# Mutating a minibinder against the 5'-3' exonuclease domain of Treponema pallidum DNA polymerase I

Target sequence: VMPTQLLDLFSLMGDSSDNVPGVRGIGPKTAAHLLHCFGTLDGIYRHTYSLKEALRTKIVCGKKDAFFSRSLIELRDDVPCVFSLEDS

Starting binder: SKKKERIVRIIIRFLVLLLKFVIALSGGKKESKANRKVSKRFKNVIKNKNFDPKVMSEIFESLVSIAEKEFGVPISESEKKEFKKYLKEYKN

All structures and binding effects here are a model's predictions, presumably sensible but never measured.

## V16F/I75T

Binder Val16 grazes target Phe83, and binder Ile75, in a loop, grazes target Gln5. This candidate is predicted to bind worse, so the starting binder remains the working design. Neither new residue finds a lasting partner, and binder Arg13 loses its hydrogen bonds to the target backbone, a possible cause.

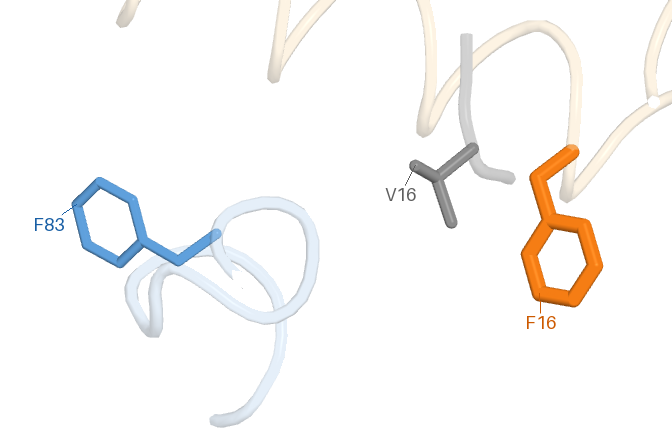
V16F near target Phe83, with the old side chain gray, the new one orange and the target blue. Throughout, dashed lines are the polar contacts of just the one model drawn; the text goes by what most predictions agree on, which may be fewer bonds.

## E79D

Binder Glu79, in helix 4, rests against target Pro3 and Gln5 and hydrogen-bonds to the backbone of Gln5 and Leu6. Shortening it is predicted to strengthen binding, and E79D enters the working design.

Asp79 keeps those contacts and adds a bond to the backbone of target Thr4. The first turn of a helix exposes backbone NH groups, and the shorter side chain probably positions its carboxylate better to cap them.

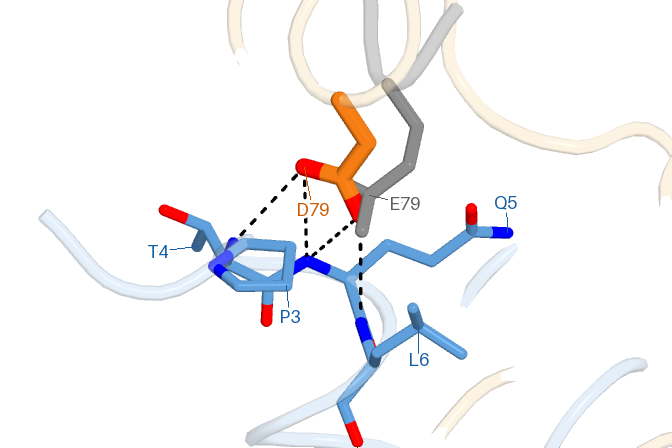
E79D beside target Pro3, Thr4, Gln5 and Leu6.

## I12M/R13W

In helix 1, binder Ile12 touches target Val79. Binder Arg13 lies against target Met2 and Arg76 and bonds to the backbone of Ile73 and Arg76. Predicted affinity is about the same, and the pair is set aside.

The binder shifts, with Met12 brushing target Cys81 and Trp13 covering target Met2, Pro3, Asp77 and Pro80. Broad packing and relief from repulsion by Arg76 may offset the lost hydrogen bonds.

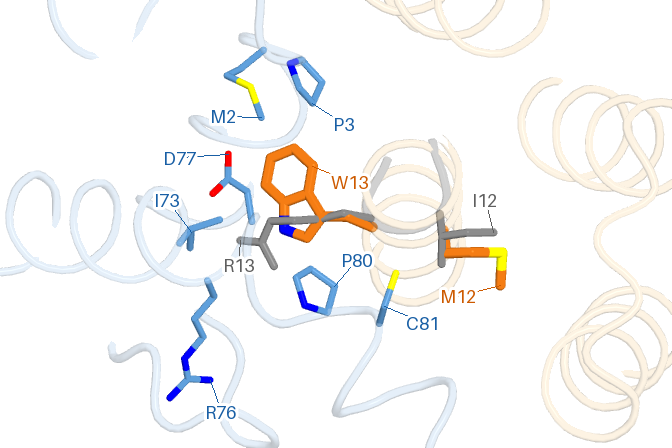
I12M/R13W among target Met2, Pro3, Ile73, Arg76, Asp77, Pro80 and Cys81.

## F51V

Binder Phe51 sits in a loop without a lasting target contact. Valine is expected neither to help nor to hurt, and is not kept. Val51 reaches target Phe83 in a shifted pose, but binder Arg13 leaves target Met2, perhaps an even trade.

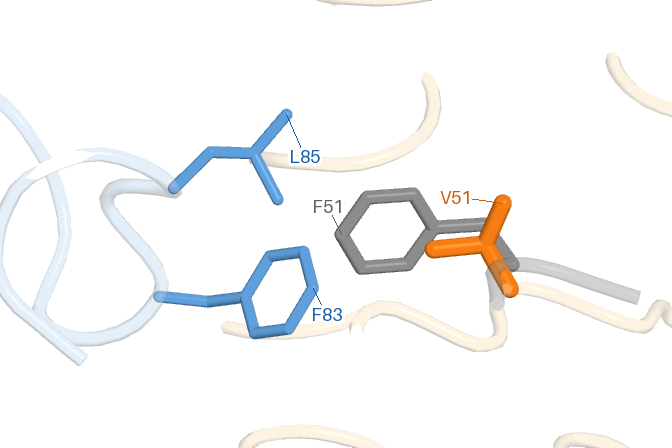
F51V near target Phe83 and Leu85.

## K30P

Binder Lys30, another loop residue, has no regular target partner. Predicted binding holds level, so lysine stays. Proline makes no stable contact either, suggesting that stiffening this spot offers little.

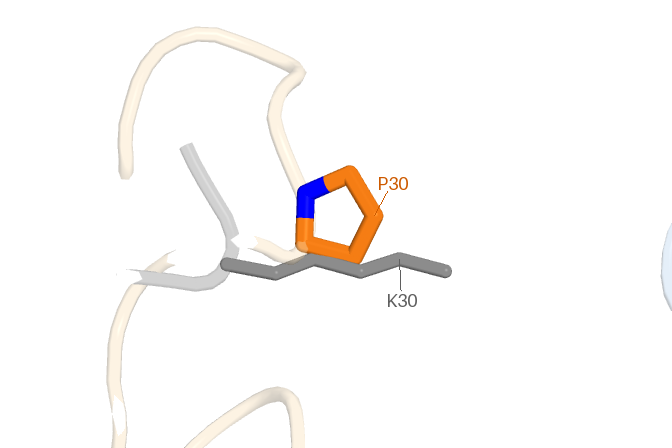
K30P, with no target residue near enough to show.

## E82Q

Binder Glu82, in helix 4, only skims target Val1. The mutation leaves predicted affinity essentially unchanged and is dropped. Gln82 skims Val1 too, so removing the charge alone seems insufficient to improve this contact.

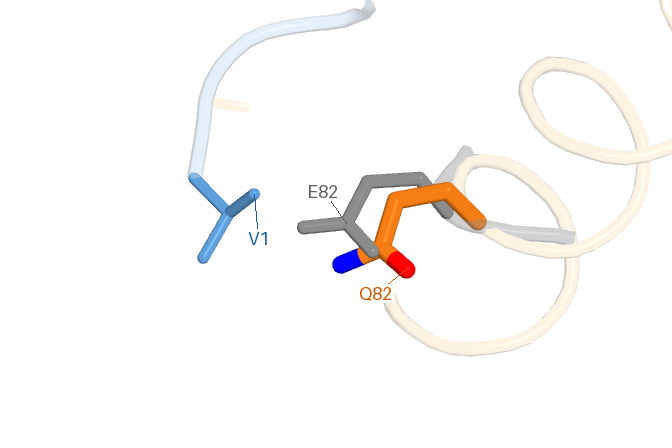
E82Q beside target Val1.

## S39Y/F42L

Neither Ser39 nor Phe42, in binder helix 2, consistently touches the target in the working design. Together the mutations are predicted to diminish binding and are discarded. The new residues also lack stable contacts, but the pose moves and binder Ile46 leaves target Phe83. Altered packing within the binder could be responsible.

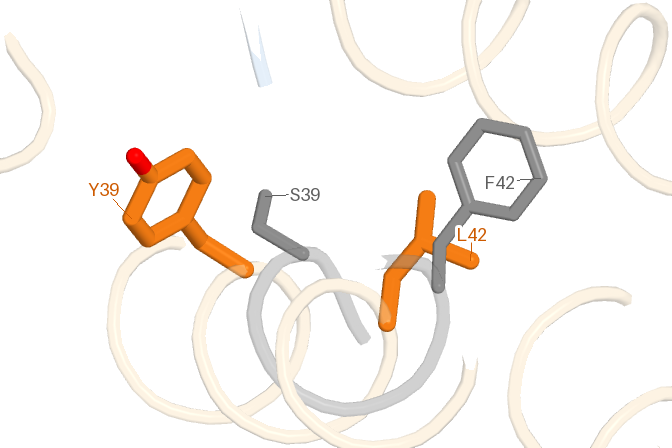
S39Y/F42L, with no target residue close enough to draw.

## E5R/F14Y

In helix 1, binder Glu5 has no settled partner, while Phe14 lies against target Pro3 and Leu6. The candidate is predicted to bind about as well and is not adopted. Arg5 stays unengaged, and Tyr14 keeps the ring's contacts despite a shifted pose, so the added hydroxyl appears tolerated.

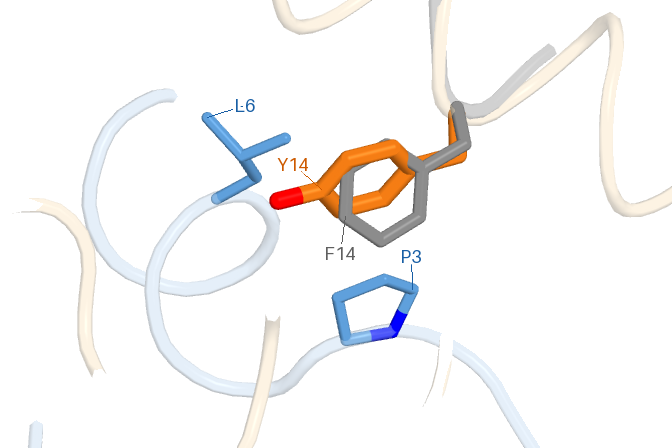
F14Y against target Pro3 and Leu6.

## F21W/S76I

Binder Phe21, in helix 1, nestles among target Leu6, Leu9, Phe10, Met13 and Pro28. Binder loop residue Ser76 touches target Gln5 and bonds to it through its own backbone. Predicted affinity is far lower, and the working design stands.

Ile76 preserves those contacts, whereas Trp21 exchanges target Leu6 and Pro28 for Ala32. The binder moves, and its Asp79 loses the bond to target Leu6. Tryptophan may be too bulky for this hydrophobic patch, although neither mutation is tested alone.

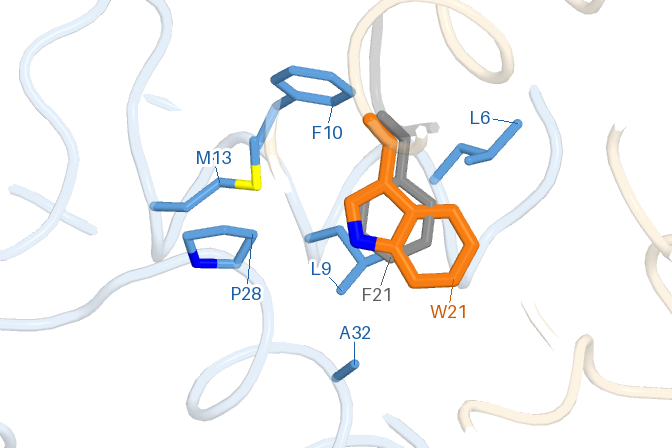
F21W among target Leu6, Leu9, Phe10, Met13, Pro28 and Ala32.

## E5L/R13Q

Binder Glu5 has no stable contact, while Arg13 touches target Met2 and Arg76 and bonds to the target backbone. This pair is predicted to weaken binding and is left behind.

The pose shifts, Leu5 finds no partner, and Gln13 retains only Met2. Glutamine plausibly gives up arginine's hydrogen bonds without the compensating surface that tryptophan offers.

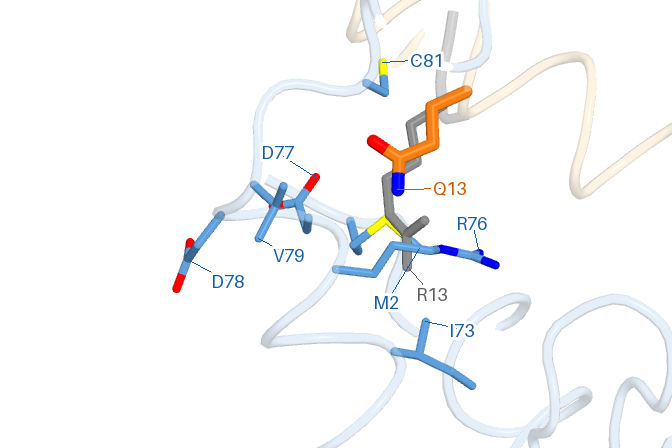
R13Q near target Met2, Ile73, Arg76 and neighboring residues.

## F71E/I75L

Binder Phe71, in helix 3, lightly touches target Lys29, as binder Ile75 does target Gln5. The mutations are expected to hurt, and neither is retained. Glu71 forms no lasting salt bridge with Lys29, and Leu75 stays marginal. The contacts do not clearly explain the decline.

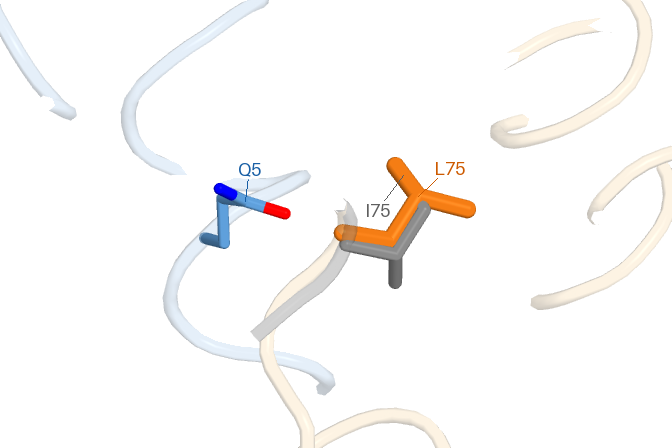
I75L beside target Gln5.

## E5K/L87I

Binder Glu5 and Leu87, the latter in helix 4, both lack persistent target contacts. Predicted affinity hardly moves, so the working design is unchanged.

Ile87 stays unengaged, while Lys5 forms a salt bridge with target Glu86, bonds to Ser84 and touches Asp87. Exposed polar pairs compete with water and may add little, and binder Lys20 also loses its bond to target Ser17.

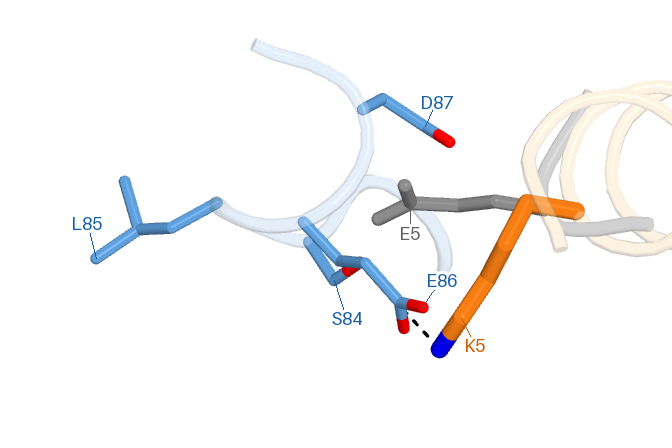
E5K alongside target Ser84, Leu85, Glu86 and Asp87.

## K20W/Y86F

Binder Lys20, in helix 1, lies on target Phe10, forms salt bridges with Asp15 and Asp18, and bonds to Ser17. Binder Tyr86, in helix 4, brushes target Val1. The candidate is predicted to bind far worse and is rejected.

The binder can no longer be placed reliably, so its new contacts are unknown. Losing the positive charge at an acidic loop is the likeliest cause, though Y86F may contribute.

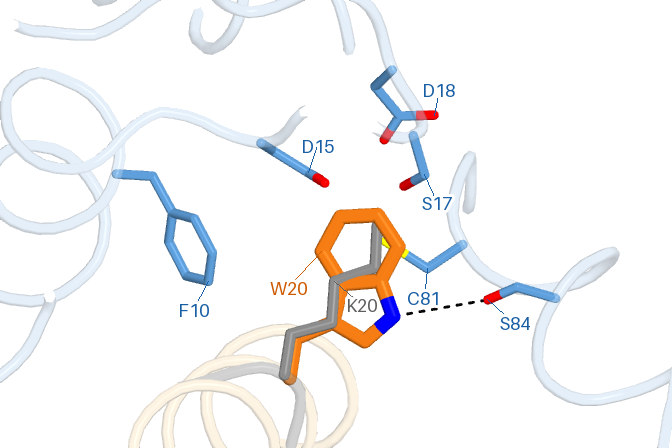
K20W with target Phe10, Asp15, Ser17, Asp18, Cys81 and Ser84.

## E5W/P74I

Binder Glu5 has no regular partner, and the backbone of binder loop residue Pro74 bonds to target Gln5. The pair is predicted to boost binding slightly, and both mutations join E79D in the working design. Ile74 keeps the backbone bond and Trp5 makes no lasting contact, leaving the gain unexplained and attributable to neither alone.

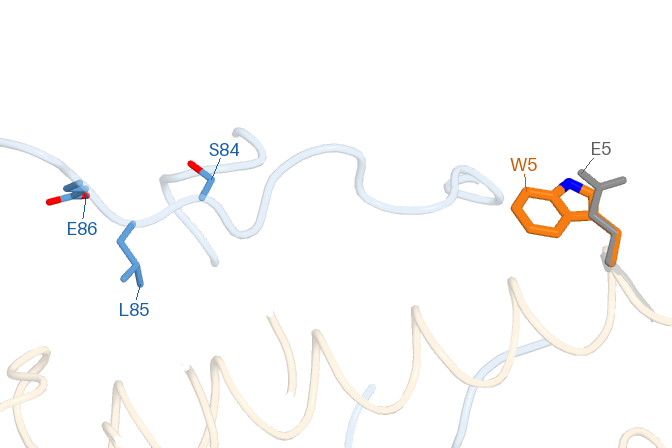
E5W near target Ser84, Leu85 and Glu86.

## S39Y

Binder Ser39 still has no stable target contact. With tyrosine, predicted affinity is similar, and the candidate is passed over. The pose shifts, but Tyr39 finds no partner. This hints that F42L is the liability in S39Y/F42L, although the working design has since changed.

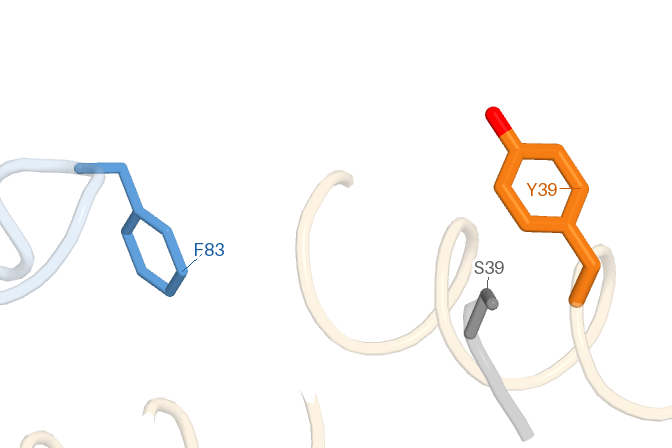
S39Y near target Phe83.

## S39Y/E82L

Binder Ser39 is unengaged, and Glu82 just reaches target Val1. This combination is expected to help slightly and becomes the working design.

Tyr39 again lacks a partner, but Leu82 settles against target Val1 and Pro3. Since S39Y alone is neutral, E82L probably supplies the gain. A nonpolar side chain should suit these nonpolar neighbors better than glutamate or glutamine.

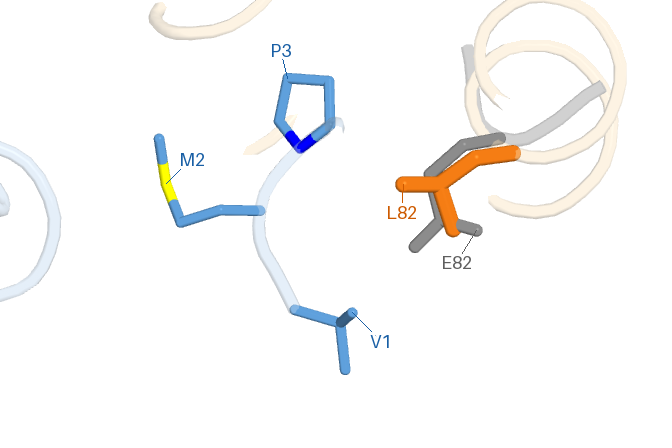
E82L beside target Val1, Met2 and Pro3.

## F14Y

Binder Phe14 rests on target Pro3 and Leu6. Tyrosine makes no appreciable difference to predicted binding, so phenylalanine stays. Tyr14 touches the same residues, as in E5R/F14Y, suggesting that the shared ring does the work.

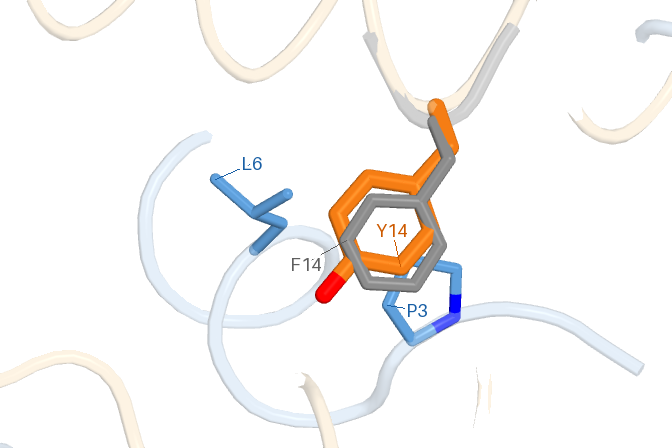
F14Y next to target Pro3 and Leu6.

## What this target wants

The best design carries E5W/S39Y/P74I/E79D/E82L. It is predicted to bind far better than the starting binder, with a confidently modelled interface.

Final binder: SKKKWRIVRIIIRFLVLLLKFVIALSGGKKESKANRKVYKRFKNVIKNKNFDPKVMSEIFESLVSIAEKEFGVIISESDKKLFKKYLKEYKN

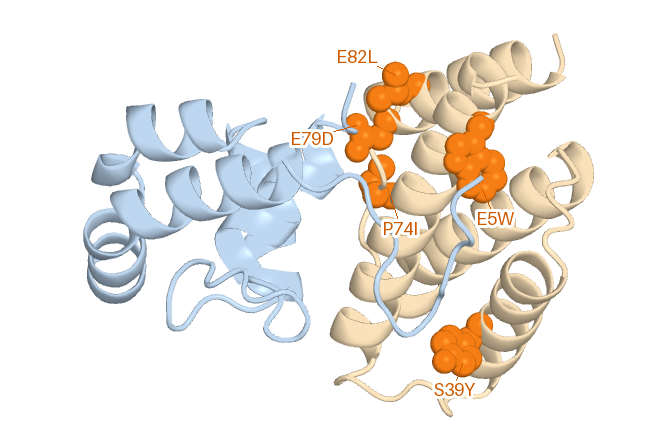
The final complex, with the target pale blue, the binder pale orange and the mutated side chains as orange spheres.

The predictions favor a hydrophobic face on binder helix 1, where Phe14, Leu17, Leu18, Phe21, Ala24 and Leu25 cover target Pro3, Leu6, Leu9, Phe10, Met13 and Pro28. Position 14 accepts phenylalanine or tyrosine. Beside this face, they favor a positive Lys20 for target Asp15 and Asp18, and Arg13 for the backbone of target Ile73 and Arg76, although tryptophan's packing may substitute there.

At the target's N-terminal end, the predictions prefer a short carboxylate at binder position 79 to cap the helix and, more modestly, leucine at 82 against target Val1 and Pro3. Binder positions 74 and 76 hold target Gln5 through their backbones.

The predictions argue against tryptophan at binder positions 20 and 21 and glutamine at 13, and more tentatively against disturbing Val16, Phe42, Phe71 or Ile75. All of these warnings come from paired mutations. Extra contacts with the target stretch from Phe83 to Asp87 bring no clear predicted benefit.